Substitutions in an antibody Fv designed against a DUF4376 domain-containing protein

The target is a DUF4376 domain-containing protein, and the sequence used here may be a single domain of it. The binding site spans strands, neighbouring helices and a short stretch of loop. All structures and binding effects described here are computed, and none has been measured.

Target sequence: MWLDKSTRVGLFNSISIEKQIGKSDTVLWYDAIKYIIPIPDALAMLNALELYALNCYNVTQSHIAAVRLLQTIEEIENYDYKSGYPVKLSFLG

Starting Fv: VH: EVQLVQSGAEVKKPGASVKVSCKASGYTDTMHRDHWVRQAPGQGLEWIGYILFVVGKPTYARKFQGRVTMTADTSTSTVYMELSSLRSEDTAVYYCARTPAFVGSDDEYWGQGTLVTVSS VL: DVQVTQSPSSLSASVGDRVTITCRSSQSILYSAGDDTLSWYLHKPGKAPQLLIYEASNRASGVPDRFSGSGSGTDFTLTISSLQPEDFATYYCQQSYLYRWTFGQGTKVEIK

In silico complex, binder last:
Amino acid sequence: MWLDKSTRVGLFNSISIEKQIGKSDTVLWYDAIKYIIPIPDALAMLNALELYALNCYNVTQSHIAAVRLLQTIEEIENYDYKSGYPVKLSFLG
Amino acid sequence: EVQLVQSGAEVKKPGASVKVSCKASGYTDTMHRDHWVRQAPGQGLEWIGYILFVVGKPTYARKFQGRVTMTADTSTSTVYMELSSLRSEDTAVYYCARTPAFVGSDDEYWGQGTLVTVSS
Amino acid sequence: DVQVTQSPSSLSASVGDRVTITCRSSQSILYSAGDDTLSWYLHKPGKAPQLLIYEASNRASGVPDRFSGSGSGTDFTLTISSLQPEDFATYYCQQSYLYRWTFGQGTKVEIK
Repeated sequence: MWLDKSTRVGLFNSISIEKQIGKSDTVLWYDAIKYIIPIPDALAMLNALELYALNCYNVTQSHIAAVRLLQTIEEIENYDYKSGYPVKLSFLG
Repeated sequence: EVQLVQSGAEVKKPGASVKVSCKASGYTDTMHRDHWVRQAPGQGLEWIGYILFVVGKPTYARKFQGRVTMTADTSTSTVYMELSSLRSEDTAVYYCARTPAFVGSDDEYWGQGTLVTVSS
Repeated sequence: DVQVTQSPSSLSASVGDRVTITCRSSQSILYSAGDDTLSWYLHKPGKAPQLLIYEASNRASGVPDRFSGSGSGTDFTLTISSLQPEDFATYYCQQSYLYRWTFGQGTKVEIK
């Protein structure tokens, strides 16, 4: 399951409010289908998605920084900018 | 082909702990729950809990809260269930079962079972 | 937690008989999307439980069509239309609302 950042932030905020008012479950929508999920599970999955995204961002920024230190076309062409990324999270469905 | 292989039978004394493993092969997705179910001799099936594999977050049946610990090792695709303060009534066959995290489907796999015997 | 109760606890039947097992949950286990979170399992000694029916009425892959499930909300039924020798086993209903599982006490089907 892939979500853009604004959707992930919005879901986290809304579900955190649901938790504060004492709900035990929440709703996620995917492909126009409604899914009921325990709030602790929903928040744990959203946290994992945010950490995955943060790791990807940091690896990308590290590559950008490293490439900026290179001085020849040969060095830039040989740079391995695919390394260091975390294992892709995936939805079994 | 997906296969869940559990660790071998155990014999324990009352008061000890047991840790049963369940290793998946042929399964690379992390978006699943691994459930644990047991059956004592002459009894029905009893749910112990699940672990949400991707985040290593367990959820336990109330009866086992405080005595059970479930963990996941993503590097080896293995989940563990540890039951402490064993009593004779904990003698049972213990099963792991893997299901998708979100959708209702028949994509469900069971381990072969692990006999745990608790005797004085 | 949601409780489920099966009836009967045991039965004896002959090959070819129609067998009906009922399951009642203590509260509705229907998601708002219309999916009932009720499954039926077959269990034989020395083997892992085998999923027969999921979401009240869907047969799992490889399950013969003599097995059917029905019901909604709180009352559910497993039907075996023509009992075969390999069908005597213990059958469990199982609710899975919010991924917490509860099994019925089981129904032992013995061949007469």

Numbering runs sequentially along each chain, without an antibody scheme. Binder residues are marked heavy or light.

The first variant carries heavy Y50→K in CDR-H2, where the tyrosine hydrogen-bonds to target D41. The substitution is predicted to be harmful and is not kept. The complex cannot be modelled reliably, so contacts do not explain why lysine fares poorly near an acidic residue.

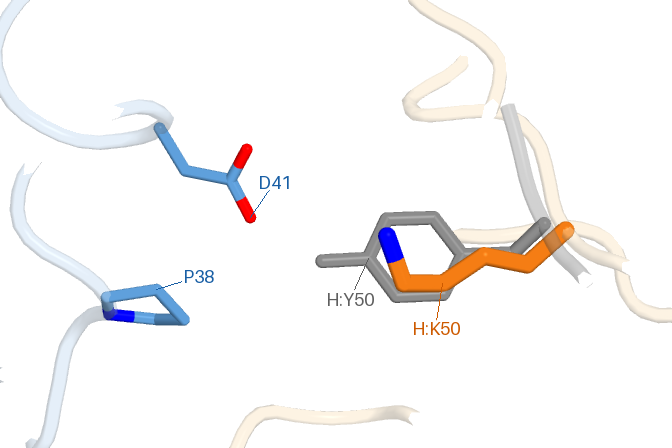
Heavy Y50→K near target P38 and D41, with the old side chain in gray, the new one in orange and target residues in blue. Dashes in these pictures mark polar contacts in a single prediction; the description keeps to bonds found in a majority of the models.

Heavy V103→I / light Y97→R alters both CDR3 loops. The valine only grazes target Y35, and the tyrosine has no lasting contact. Predicted binding is essentially unchanged, and the starting Fv remains the working design. Neither new side chain engages the target more than its predecessor, which probably explains the tolerance.

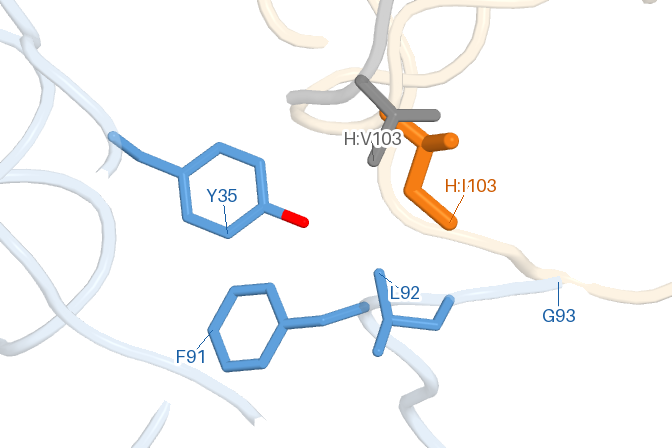
Heavy V103→I with target Y35, F91, L92 and G93.

Light Y99→T replaces a CDR-L3 ring that rests on target P38. This is expected to reduce affinity, so the tyrosine stays. No dependable structure emerges, although threonine may simply be too short to cover the proline.

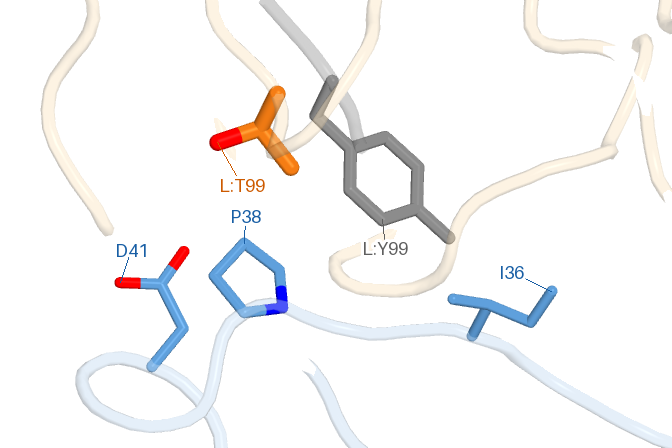
Light Y99→T with target I36, P38 and D41.

In CDR-H1, heavy R33→Y exchanges an arginine that forms a salt bridge with target D41. The result is a predicted gain, and the variant becomes the working design. The tyrosine both hydrogen-bonds to the aspartate and packs against it. Because heavy K57 already supplies a countercharge, a close-fitting polar ring may be worth more than a second cation.

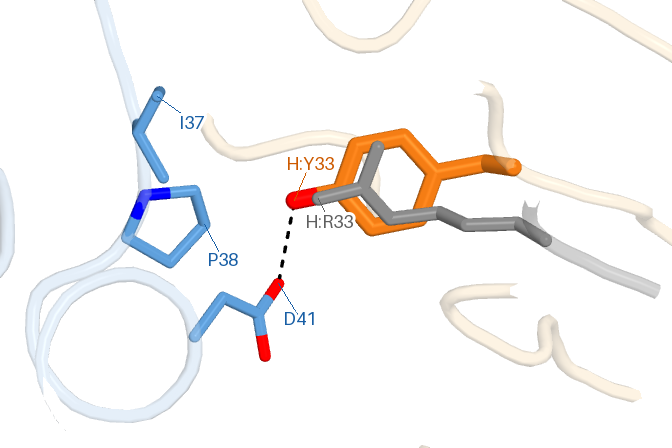
Heavy R33→Y with target I37, P38 and D41.

Light Y99→F removes the hydroxyl from a tyrosine that now hydrogen-bonds to the backbone of target I36 while covering target P38. The substitution is predicted to be harmless, but it brings no advantage and is not adopted. Phenylalanine loses the hydrogen bond and retains the proline contact, suggesting that packing is the more important role.

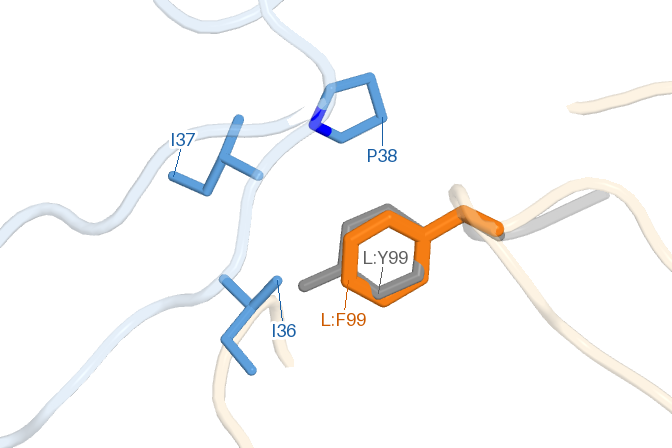
Light Y99→F with target I36, I37 and P38.

Heavy M31→I changes a CDR-H1 methionine that lies against target M45. Predicted binding is stronger, and the isoleucine is carried forward. It contacts target Y35, M45 and F91, and its backbone hydrogen-bonds to that tyrosine. Heavy Y27, T30 and F53 also reach target L92, Y35 and G93, respectively, while heavy V55 leaves target A44. The branched, less flexible side chain may seat the loop better on this hydrophobic patch.

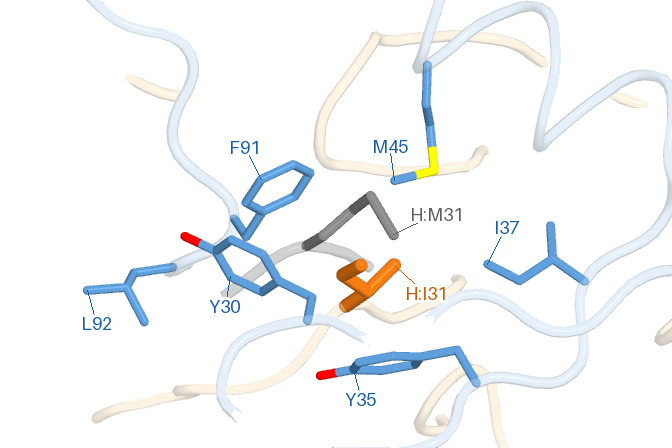
Heavy M31→I with target Y35, I37, M45 and F91.

Heavy L52→A shortens a CDR-H2 leucine that touches target D41 and M45. A large predicted loss follows, and the leucine is retained. Alanine makes no sustained contact. Heavy T30 also parts from target Y35 and heavy S77 loses a hydrogen bond to the backbone of target G93, although heavy V55 regains target A44. The small side chain probably leaves a gap against the helix.

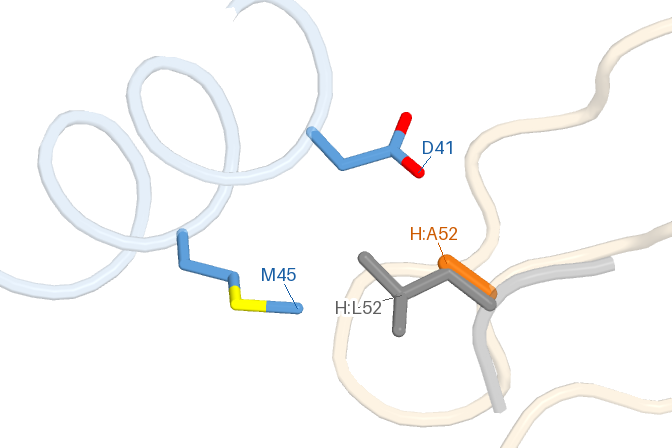
Heavy L52→A with target D41 and M45.

Heavy I31→M / heavy K57→Y replaces the isoleucine on target Y35, M45 and F91, together with a CDR-H2 lysine that pairs with target D41 and touches target P40 and A44. The pair is expected to reduce affinity sharply and is set aside. Methionine loses both interactions with target Y35, and the neighbouring contacts that arrived with isoleucine disappear. Tyrosine lies along the helix but cannot form the salt bridge. Either substitution could account for the loss.

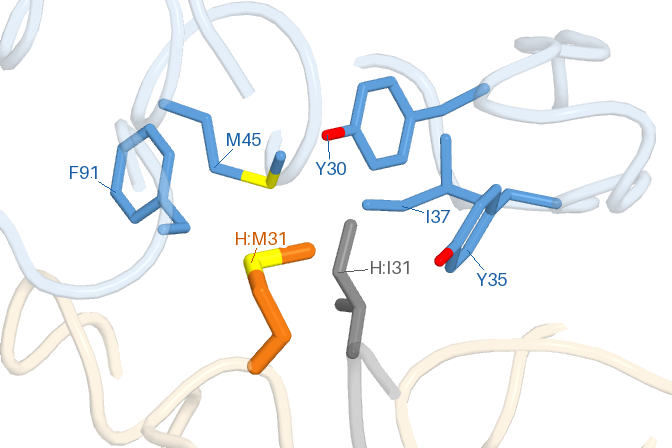
Heavy I31→M with target Y35, I37, M45 and F91.

Heavy F102→K / light Y31→N exchanges two aromatic residues. The CDR-H3 phenylalanine contacts target I33 and Y35, and the CDR-L1 tyrosine contacts target D25 and I36. The combination is predicted to be helpful, and both substitutions enter the working design. Lysine keeps the phenylalanine's partners, presumably through its hydrocarbon stem, while asparagine keeps only target I36.

Nearby, heavy V103 gains a backbone-to-backbone hydrogen bond with target K34, and heavy I31 and Y50 add packing against target I37 and D41, respectively. Heavy I31 loses its hydrogen bond, and heavy Y27 and T30 lose their contacts. A better fit of CDR-H3 along the target strand may explain the gain, but neither substitution can be credited alone.

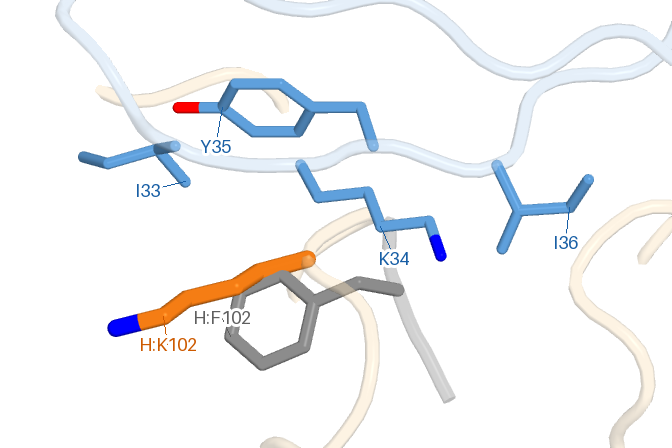
Heavy F102→K with target I33, K34, Y35 and I36.

Heavy L52→R introduces a positive charge where leucine meets target D41 and M45. Predicted binding is weaker, and the working design stands. Arginine forms a salt bridge with target D41 but gives up the methionine, while heavy Y50 and K57 lose their bonds to the aspartate. It appears to displace existing partners. Together with the alanine variant, this points to a need for nonpolar bulk.

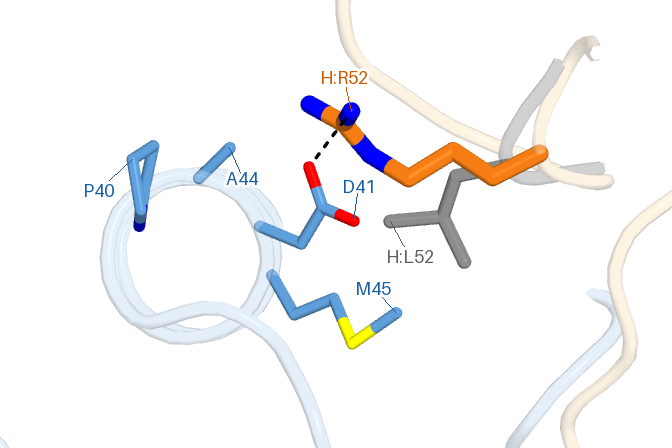
Heavy L52→R with target P40, D41, A44 and M45.

Heavy V55→I / light Y99→R enlarges a CDR-H2 valine on target A44 and M45 and replaces the tyrosine on target I36 and P38. Expected affinity is about the same, and neither is kept. Isoleucine extends to target F91, and arginine preserves both the proline contact and the hydrogen bond to the backbone of target I36. Heavy I31 loses target I37 and light L98 loses target P38, so small gains and losses may cancel.

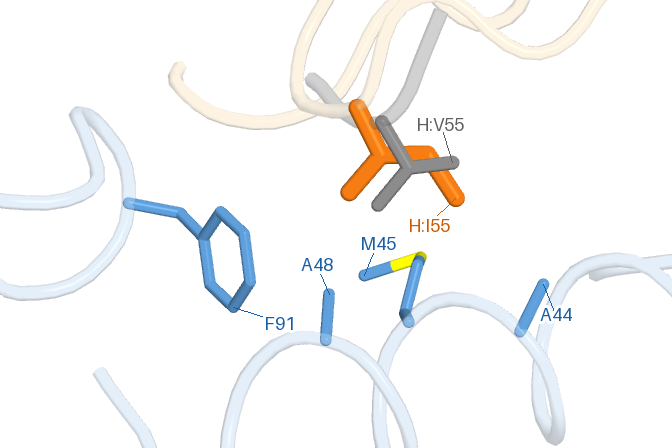
Heavy V55→I with target A44, M45, A48 and F91.

Heavy Y33→L / heavy K57→N changes two partners of target D41, the hydrogen-bonding tyrosine and the salt-bridging lysine. The outcome is a predicted loss, and the variant is dropped. Leucine has no stable contact, while asparagine stays against target A44 and offers the aspartate only an uncharged hydrogen bond. Heavy V103 also loses its backbone bond to target K34. Poorer support of the aspartate is a likely cause, though the two substitutions cannot be separated.

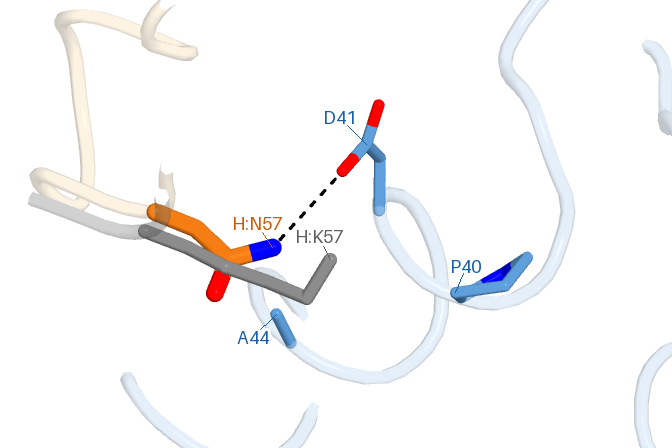
Heavy K57→N with target P40, D41 and A44.

Heavy V103→E places an acid where valine now touches target K34, Y35 and I36. The predicted effect is neutral, and valine remains. Glutamate keeps the backbone bond and adds a salt bridge to target K34, but no longer touches target Y35. The ion pair may only offset the lost packing and the cost of drawing a charge out of water.

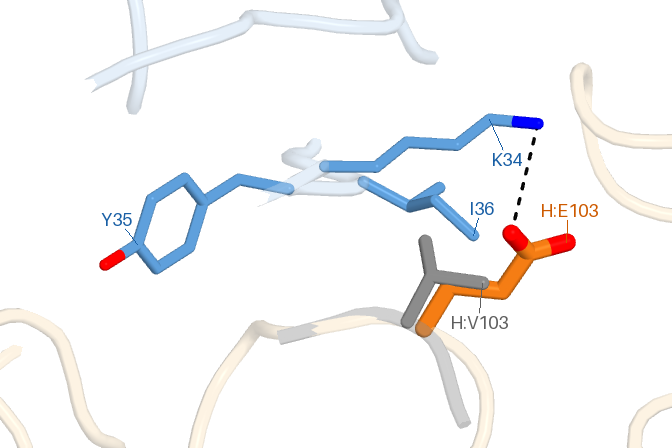
Heavy V103→E with target K34, Y35 and I36.

Heavy Y50→H puts a smaller ring in place of the tyrosine that hydrogen-bonds to and leans on target D41. Predicted binding hardly shifts, and the working design is unchanged. Histidine makes no persistent contact, and heavy K57 leaves target A44. The hydrogen bond therefore seems dispensable in this background, and the earlier loss with lysine may reflect its charge or lack of a ring.

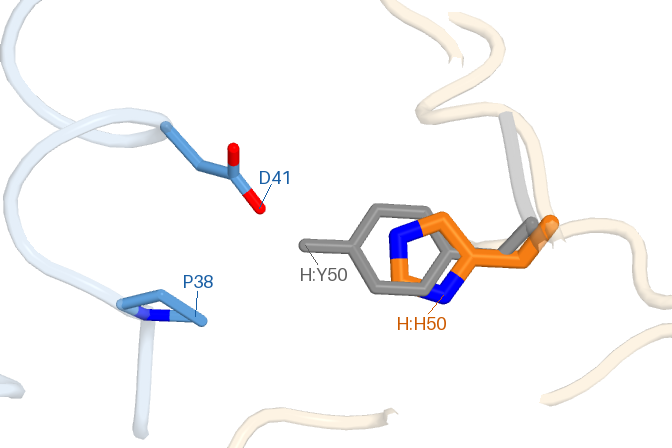
Heavy Y50→H with target P38 and D41.

Heavy V103→Y / light Y99→M replaces the valine along target K34 to I36 and the tyrosine on target I36 and P38. The pair is predicted to be harmless but no improvement, and is not adopted. The new tyrosine keeps the backbone bond to target K34 but misses target Y35, and methionine touches only target P38. Heavy A101 loses its backbone bond to target I36. The remaining backbone pairing and proline contact may be enough to compensate.

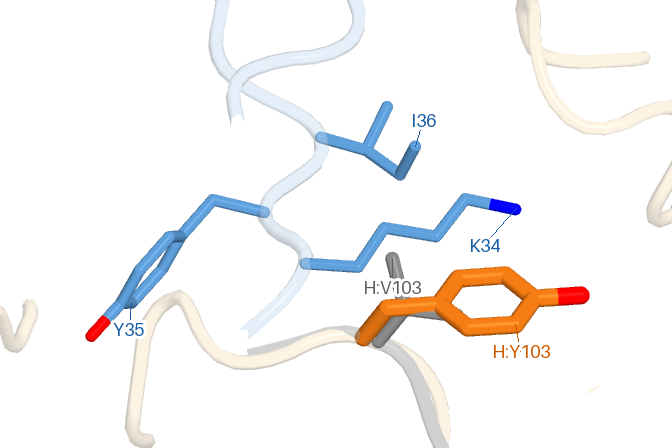
Heavy V103→Y with target K34, Y35 and I36.

The best design overall carries heavy M31→I / heavy R33→Y / heavy F102→K / light Y31→N. Its interface is modelled with confidence, and its predicted binding is far stronger than that of the starting Fv.

Final Fv: VH: EVQLVQSGAEVKKPGASVKVSCKASGYTDTIHYDHWVRQAPGQGLEWIGYILFVVGKPTYARKFQGRVTMTADTSTSTVYMELSSLRSEDTAVYYCARTPAKVGSDDEYWGQGTLVTVSS VL: DVQVTQSPSSLSASVGDRVTITCRSSQSILNSAGDDTLSWYLHKPGKAPQLLIYEASNRASGVPDRFSGSGSGTDFTLTISSLQPEDFATYYCQQSYLYRWTFGQGTKVEIK

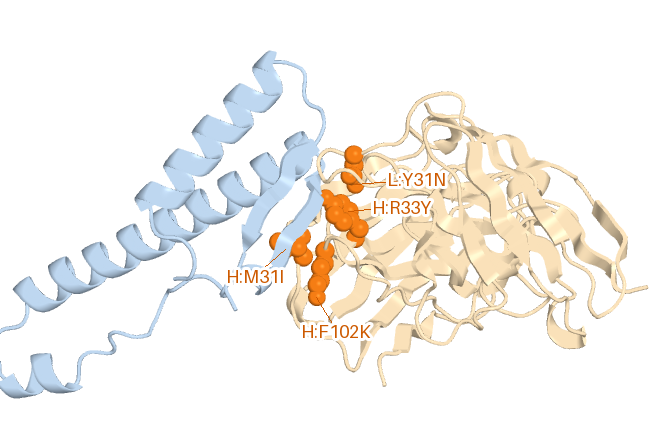
The whole final complex, with the target in pale blue, the binder in pale orange and side chains that differ from the start as orange spheres.

Against this target, the predictions favor branched hydrophobic side chains around target M45, with isoleucine at heavy 31 and leucine at heavy 52. Around target D41 they favor tyrosine at heavy 33 alongside the salt bridge from heavy K57, with either tyrosine or histidine at heavy 50. Along the target strand, heavy A101 and V103 pair through their backbones, and heavy 103 accepts varied side chains. Heavy K102 and light N31 are favored as a pair. Light 99 appears to need a ring or a long side chain to cover target P38, while light S32 and L98 contact target D25 and remain untested. The predictions argue against alanine or arginine at heavy 52, lysine at heavy 50 and threonine at light 99. They also suggest keeping heavy K57, although it is only ever replaced alongside another substitution.